The binder, a nanobody, covers a surface of the DUF2007 domain-containing protein from Methanosarcinales that is formed mainly by a helix, a neighbouring strand and the loops at either end of that strand.

Target sequence: MKIKGNISIKSENIQDMAVMITRSLEPDNLKSITIEYGEESVTTFFESGKIGSLIATVDDYLMNARIAADMLKTVGKDNKENSEDDN

Starting nanobody: EVQLLESGGGEVQPGGSLRLSCAASGFTFSVYYMSWYRQAPGKQREWVSTINLLGRAEYAESVKGRFTISRDNAKNTLYLQMSSLRAEDTAVYYCARPGRVTVGNLSDSEPDVWGQGTLVTVKP

Here is the predicted structure of the unmutated complex.
């Protein structure tokens, strides 16, 4: 049995996001992880034989992504993500 | 418009060297993995190499140690340095942009943009 999931991240700061995601995945044996690139989003696809393993992989990915994002933010001052088109 | 334009192909003797270039435009080159493929006459197109946005690369076994992929993100340009060329390297070489990659196996990628190709001929 294969269980599949994906995380899609949309950002106006695609360059920093792409660097963050790439650094999060590069040193690992993540043979079942696929990345799909869009102009304003990056989608990461995960698969595993068990839900517990999938959850652990996703948790690892998000933890590493947060660390990478924090490193980028210590260089950059502000995020450019805004919800300005709200009521 | 997204475009990839290869150059640098030509004729070379066995054991020689050649450098291919691919000029990219119409997209944010620096955030994409980029690939080279080749197609010999009468054969299917085959993967040669892929480089991620940070400069880490993988190569087809047939070219490992002889070819080097590189990129210059400031110039939006992908390169393939080919050395110790052999007759079996004769092919049309294509620059490609993967829309999808498998992180642990870069040969398993799915290009969504292709260049027109540049012919490399290795003479006997």
């Amino acid at each position: 049995m294969k269980i599949k999931g994906n995380i899609s991240i949309k950002s106006e700061n695609i360059q920093d996001m792409a660097v963050m995601i790439t650094r999060s995945l590069e040193p690992d044996n993540l043979k079942s992880i696929t990345i799909e690139y869009g102009e304003e989003s990056v989608t990461t696809f995960f698969e595993s034989g068990k839900i517990g393993s999938l959850i652990a992989t996703v948790d690892d990915y998000l933890m590493n992504a947060r660390i990478a994002a924090d490193m980028l933010k210590t260089v950059g001052k502000d995020n450019k993500e805004n919800s300005e088109d709200d009521n | 418009e997204v475009q990839l334009l290869e150059s640098g192909g030509g004729e070379v003797q066995p054991g020689g060297s050649l450098r291919l270039s691919c000029a990219a435009s119409g997209f944010t080159f620096s955030v994409y993995y980029m690939s080279w493929y080749r197609q010999a006459p009468g054969k299917q197109r085959e993967w040669v190499s892929t480089i991620n946005l940070l400069g880490r690369a993988e190569y087809a076994e047939s070219v490992k140690g002889r070819f080097t992929i590189s990129r210059d993100n400031a110039k939006n340009t992908l390169y393939l340095q080919m050395s110790s060329l052999r007759a079996e390297d004769t092919a049309v070489y294509y620059c490609a942009r993967p829309g999808r990659v498998t992180v642990g196996n870069l040969s398993d990628s799915e290009p969504d943009v292709w260049g027109q190709g540049t012919l490399v001929t290795v003479k006997p």

The nanobody's CDR1 and CDR2 loops lie along the target helix from Q15 to E26, while CDR3 makes backbone hydrogen bonds along target residues I33 to Y37. All structures and effects on binding described here are computed, not measured. Every substitution is in the binder.

## Variant 1: F27D and Y32A

In CDR1, F27 grazes target E39 and Y32 rests on target Y37. Together, F27D and Y32A leave predicted binding about the same, and neither is kept. D27 has no lasting contact, while A32 meets target T22 and Y37, suggesting that neither ring is essential in the starting interface.

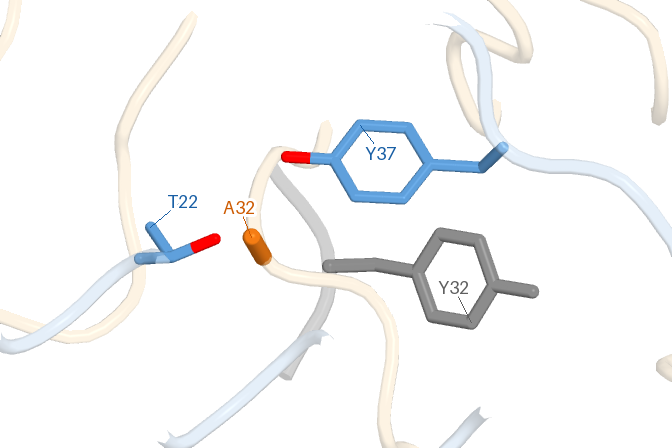
Y32A near target T22 and Y37, with the old binder overlaid on the new pose, the old side chain gray, the new one orange and target residues blue. Each close-up shows one of several predicted models, with close polar atoms joined by dashes; a bond that most other predictions lack is treated as absent in the text.

## Variant 2: R56F

R56F removes a CDR2 salt bridge to target E26. By the model, the variant is about as likely to bind, so the starting design stays. F56 makes no stable contact and binder N52 loses its hydrogen bond to E26, so these polar interactions probably contribute little.

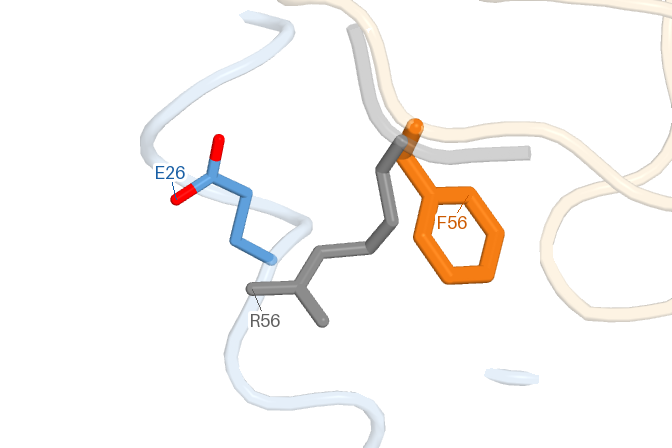
R56F beside target E26.

## Variant 3: V31L and L54I

V31L lengthens a CDR1 side chain touching target Q15 and A18, and L54I reshapes a CDR2 side chain touching target T22 and R23. The pair is predicted to boost binding and gives the best design so far. I54 keeps the same partners, whereas L31 spans target I14, Q15 and E39, and binder T28 gains hydrogen bonds to E39. Better anchoring of CDR1 may be the reason, although the two substitutions are not separated.

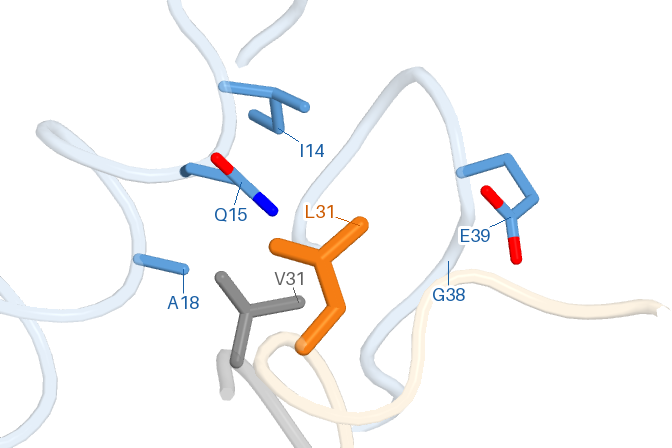
V31L among target I14, Q15, A18, G38 and E39.

## Variant 4: V101T and G104P

V101T and G104P alter CDR3, where V101 pairs its backbone with target I35 and G104 has no regular partner. The model finds this variant far less likely to bind, and it is dropped. It cannot be placed reliably on the target. Proline restricts the backbone and threonine adds polarity, so either could upset the strand pairing.

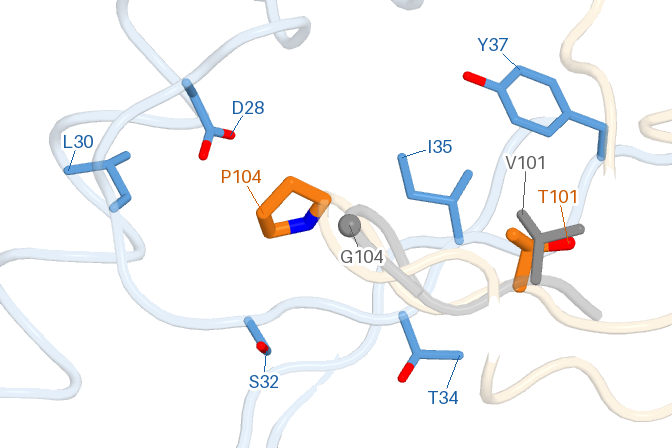
V101T and G104P near target L30, S32, T34, I35 and Y37.

## Variant 5: L53F

L53F enlarges a CDR2 residue nestled against target A18, T22 and Y37. It is predicted to diminish binding sharply, so leucine stays. No dependable bound arrangement emerges, perhaps because the ring does not fit between helix and strand.

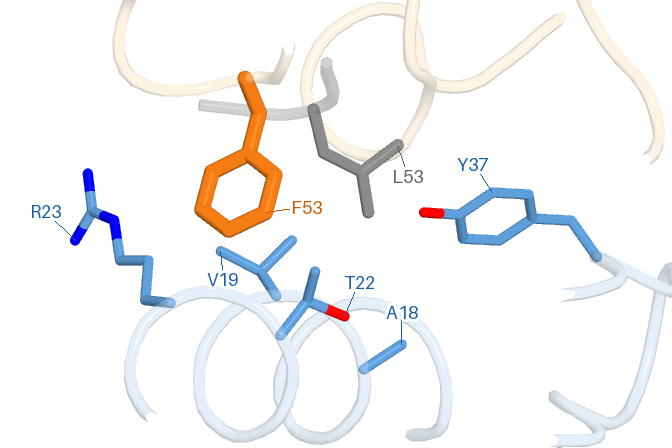
L53F near target A18, V19, T22, R23 and Y37.

## Variant 6: I54L and T102R

I54L restores leucine against target T22 and R23, while T102R replaces a CDR3 threonine that brushes target K31, I33 and T34. This variant is more likely to bind, by the model, and both substitutions carry forward. L54 adds contact with target V19, and R102 hydrogen-bonds to the backbone of target K31. The gain could come from broader helix packing, arginine's longer reach or both.

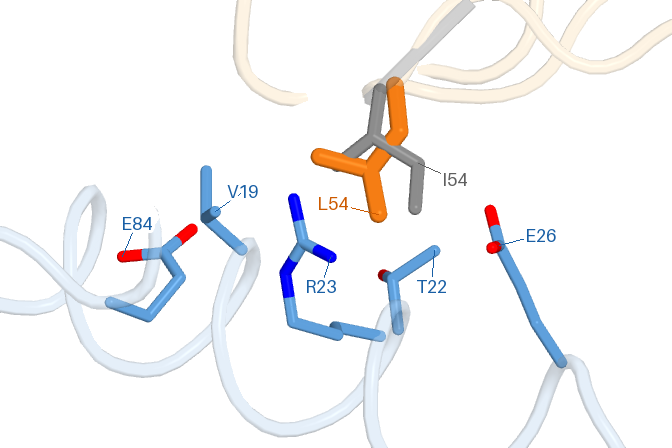
I54L against target V19, T22, R23 and E26.

## Variant 7: L31M

L31M puts a flexible, unbranched side chain where leucine touches target Q15 and E39. The substitution is predicted to diminish binding and is not kept. M31 contacts target I14, Q15 and A18 but not E39, which suggests that leucine's link between helix and loop is useful.

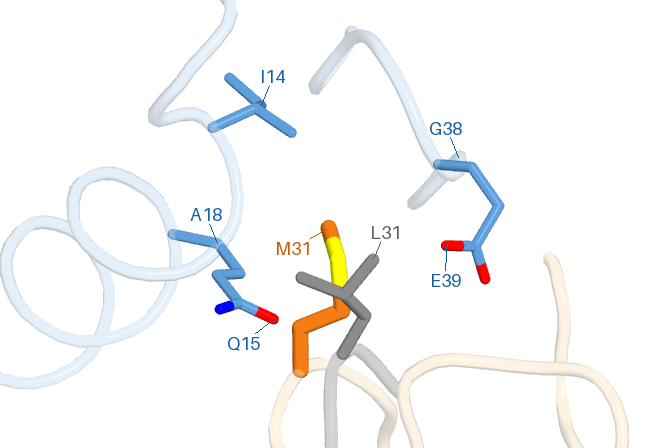
L31M among target I14, Q15, A18, G38 and E39.

## Variant 8: F27R

F27R places a positive charge where phenylalanine lightly touches target E39. By the model, binding becomes much less likely, and F27 is retained. R27 only skims target Q15 instead of pairing with the acidic E39, and binder T28 and L31 lose their hold on E39. Phenylalanine may support this CDR1 arrangement, which was absent when F27D was tolerated.

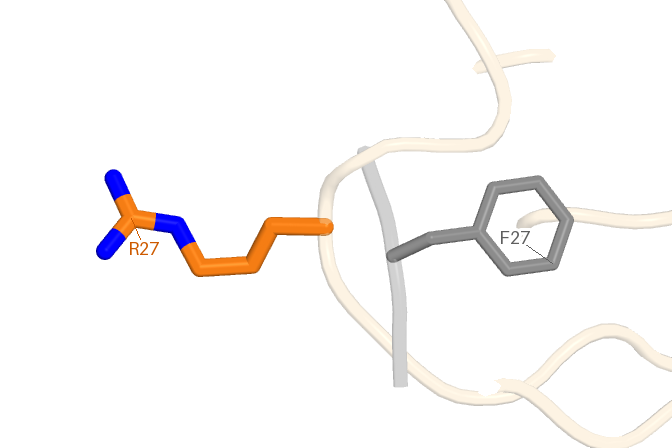
F27R with the old binder overlaid on the new pose and no target residue close enough to draw.

## Variant 9: Y32W

Y32W replaces a tyrosine that lies against target Y37 and G38 and hydrogen-bonds to target E39. It is predicted to diminish binding greatly and is discarded. W32, bulkier and lacking the hydroxyl, keeps only the Y37 contact. The lost bond probably matters, and its absence from the starting design could explain the earlier tolerance of Y32A.

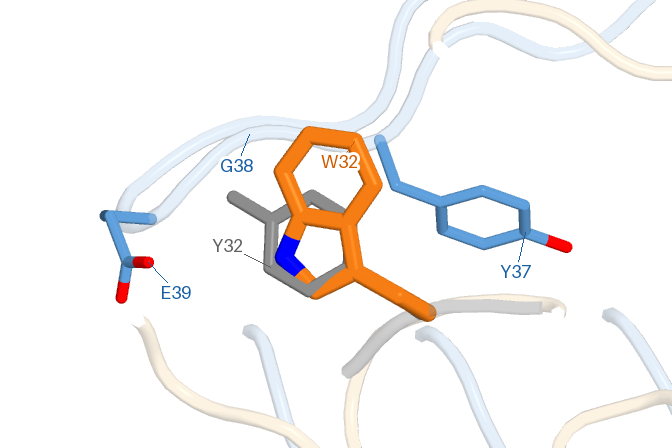
Y32W beside target Y37, G38 and E39.

## Variant 10: Y33I

Y33I removes a CDR1 ring that leans on target Y37. Predicted binding hardly changes, and tyrosine stays. I33 also reaches Y37, so an aliphatic side chain appears sufficient for this contact.

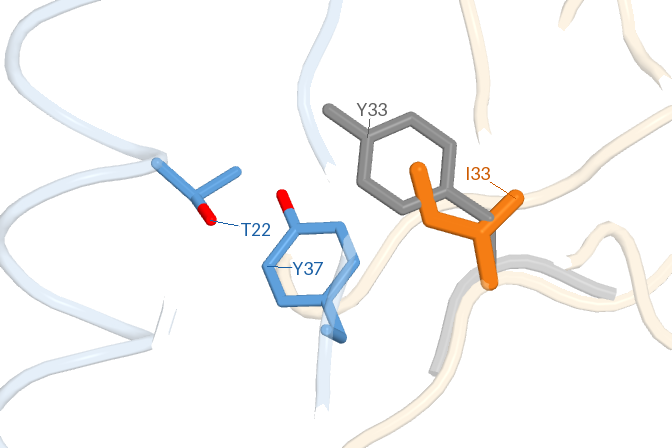
Y33I near target T22 and Y37.

## Variant 11: L54T and G99L

L54T shortens the side chain covering target V19, T22 and R23, and G99L adds bulk where CDR3 skirts target I35, E36 and Y37. The resulting design is far less likely to bind, by the model, and is set aside. T54 loses the helix contacts, although L99 makes a backbone hydrogen bond with Y37. Lost hydrophobic packing is a plausible cause, but replacing the flexible glycine may also contribute.

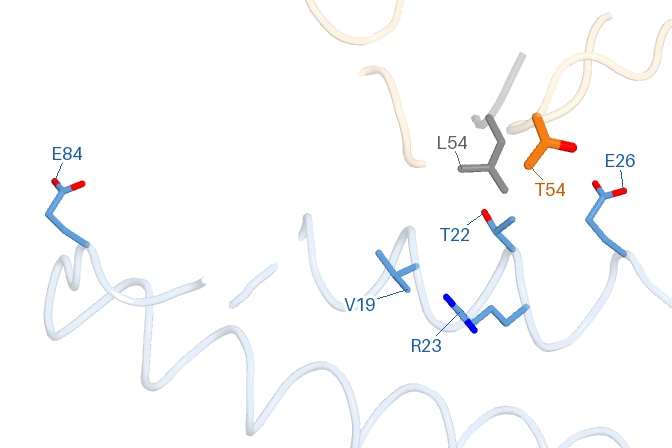
L54T near target V19, T22, R23 and E26.

## Variant 12: L106W

L106W changes a CDR3 residue with no persistent target contact. It is predicted to boost binding and joins the best design so far. W106 has no persistent contact either. Elsewhere, binder S30 gains hydrogen bonds to target Q15, and binder V103 loses contact with target I35. The effect seems indirect, and the contacts do not clearly explain it.

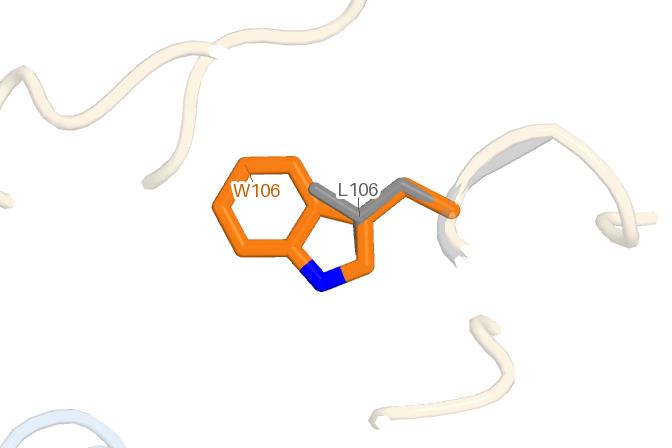
L106W, with no target residue near enough to show.

## Variant 13: Y33W

Y33W enlarges the ring next to target Y37. The model finds binding about equally likely, so the substitution is not adopted. W33 preserves the contact, as isoleucine did, suggesting that this position accepts hydrophobic side chains of varied shape.

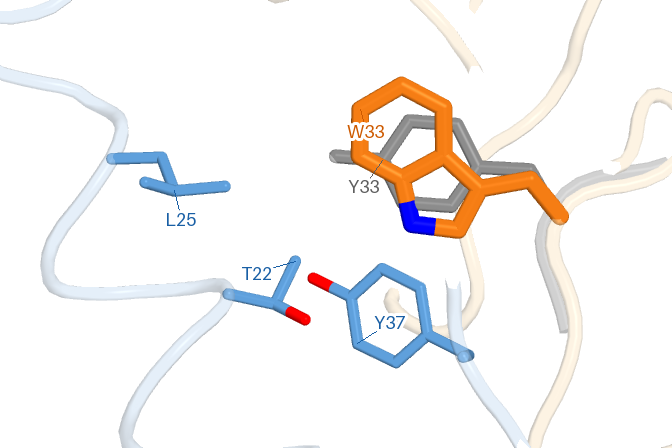
Y33W near target T22, L25 and Y37.

## Variant 14: R100K and V101D

R100K and V101D alter CDR3 where R100 lies against target E36 and F45 and V101 pairs with target I35. Together they are predicted to diminish binding severely, and neither carries forward. The model settles on no reliable complex. Placing aspartate's charge by the hydrophobic I35 could be costly, and lysine lacks arginine's flat packing surface, but these effects cannot be told apart.

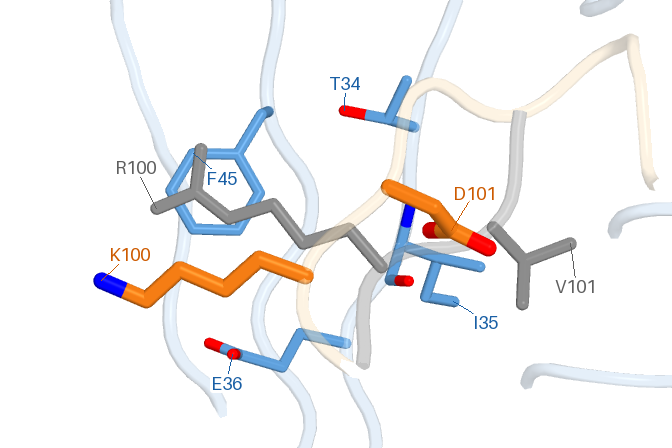
R100K and V101D overlaid on the earlier design's pose, near target T34, I35, E36 and F45.

## Variant 15: L53W

L53W introduces a double ring where leucine contacts target A18 and Y37. Binding is far less likely, by the model, and L53 is retained. As with phenylalanine, the binder's placement is uncertain, consistent with a space too tight for aromatic side chains.

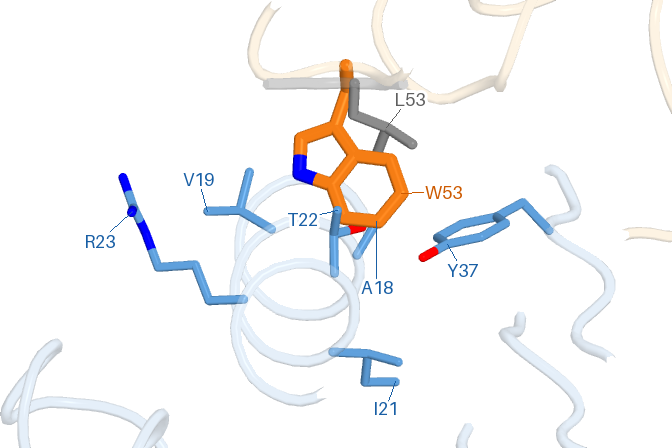
L53W overlaid on the earlier design's pose, near target A18, V19, I21, T22, R23 and Y37.

## Variant 16: L31I and S107P

L31I moves the branch point of a side chain touching target I14, Q15 and E39, and S107P stiffens a CDR3 position with no consistent contact. The combination is predicted to diminish binding and is not kept. Like valine and methionine, I31 meets target A18 rather than E39. Backbone hydrogen bonds from binder S30 to target Q15 and from binder G104 to target K31 also disappear, so either substitution could be responsible.

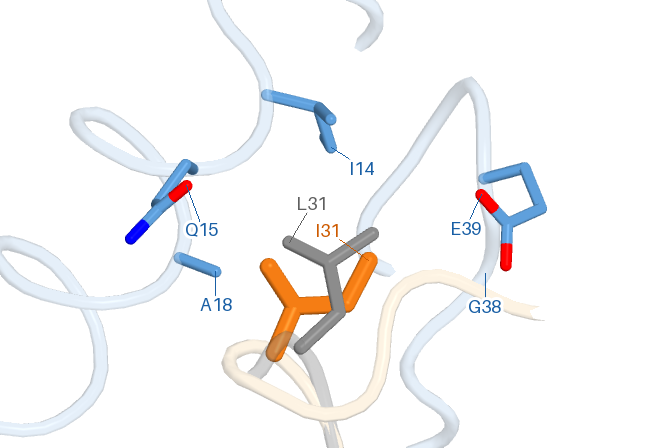
L31I among target I14, Q15, A18, G38 and E39.

## The final design and what the predictions favor

Variant 12 is the best overall, differing from the start by V31L, T102R and L106W. By the model it is far more likely to bind than the starting design, with moderate confidence in the interface.

Final nanobody: EVQLLESGGGEVQPGGSLRLSCAASGFTFSLYYMSWYRQAPGKQREWVSTINLLGRAEYAESVKGRFTISRDNAKNTLYLQMSSLRAEDTAVYYCARPGRVRVGNWSDSEPDVWGQGTLVTVKP

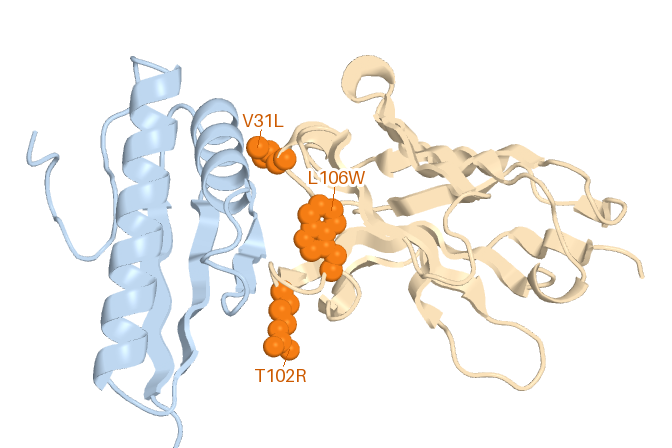
The whole final complex, with the target pale blue, the binder pale orange and side chains that differ from the start as orange spheres.

In CDR1, the predictions favor anchoring to target Q15 and E39. Binder T28, S30 and Y32 supply hydrogen bonds, leucine at 31 links the target's helix and loop, and F27 may support them. Position 33 accepts tyrosine, isoleucine or tryptophan. In CDR2, medium-sized aliphatic side chains at 53 and 54 suit the helix, while the salt bridge from 56 appears dispensable.

In CDR3, the favored design pairs the backbones of binder V101, V103 and G104 with target I35, I33 and K31. Binder R100 lies on target E36 and F45, R102 on target T34, and the hydrophobic V103 on target L25 and I33. Tryptophan is preferred to leucine at 106 for unclear reasons.

The predictions argue against aromatic bulk at binder position 53, arginine at 27, methionine at 31 and tryptophan at 32. With less certainty, because each comes paired with another substitution, they also disfavor isoleucine at 31, polar residues at 54 or 101, leucine at 99, lysine at 100 and proline at 104 or 107.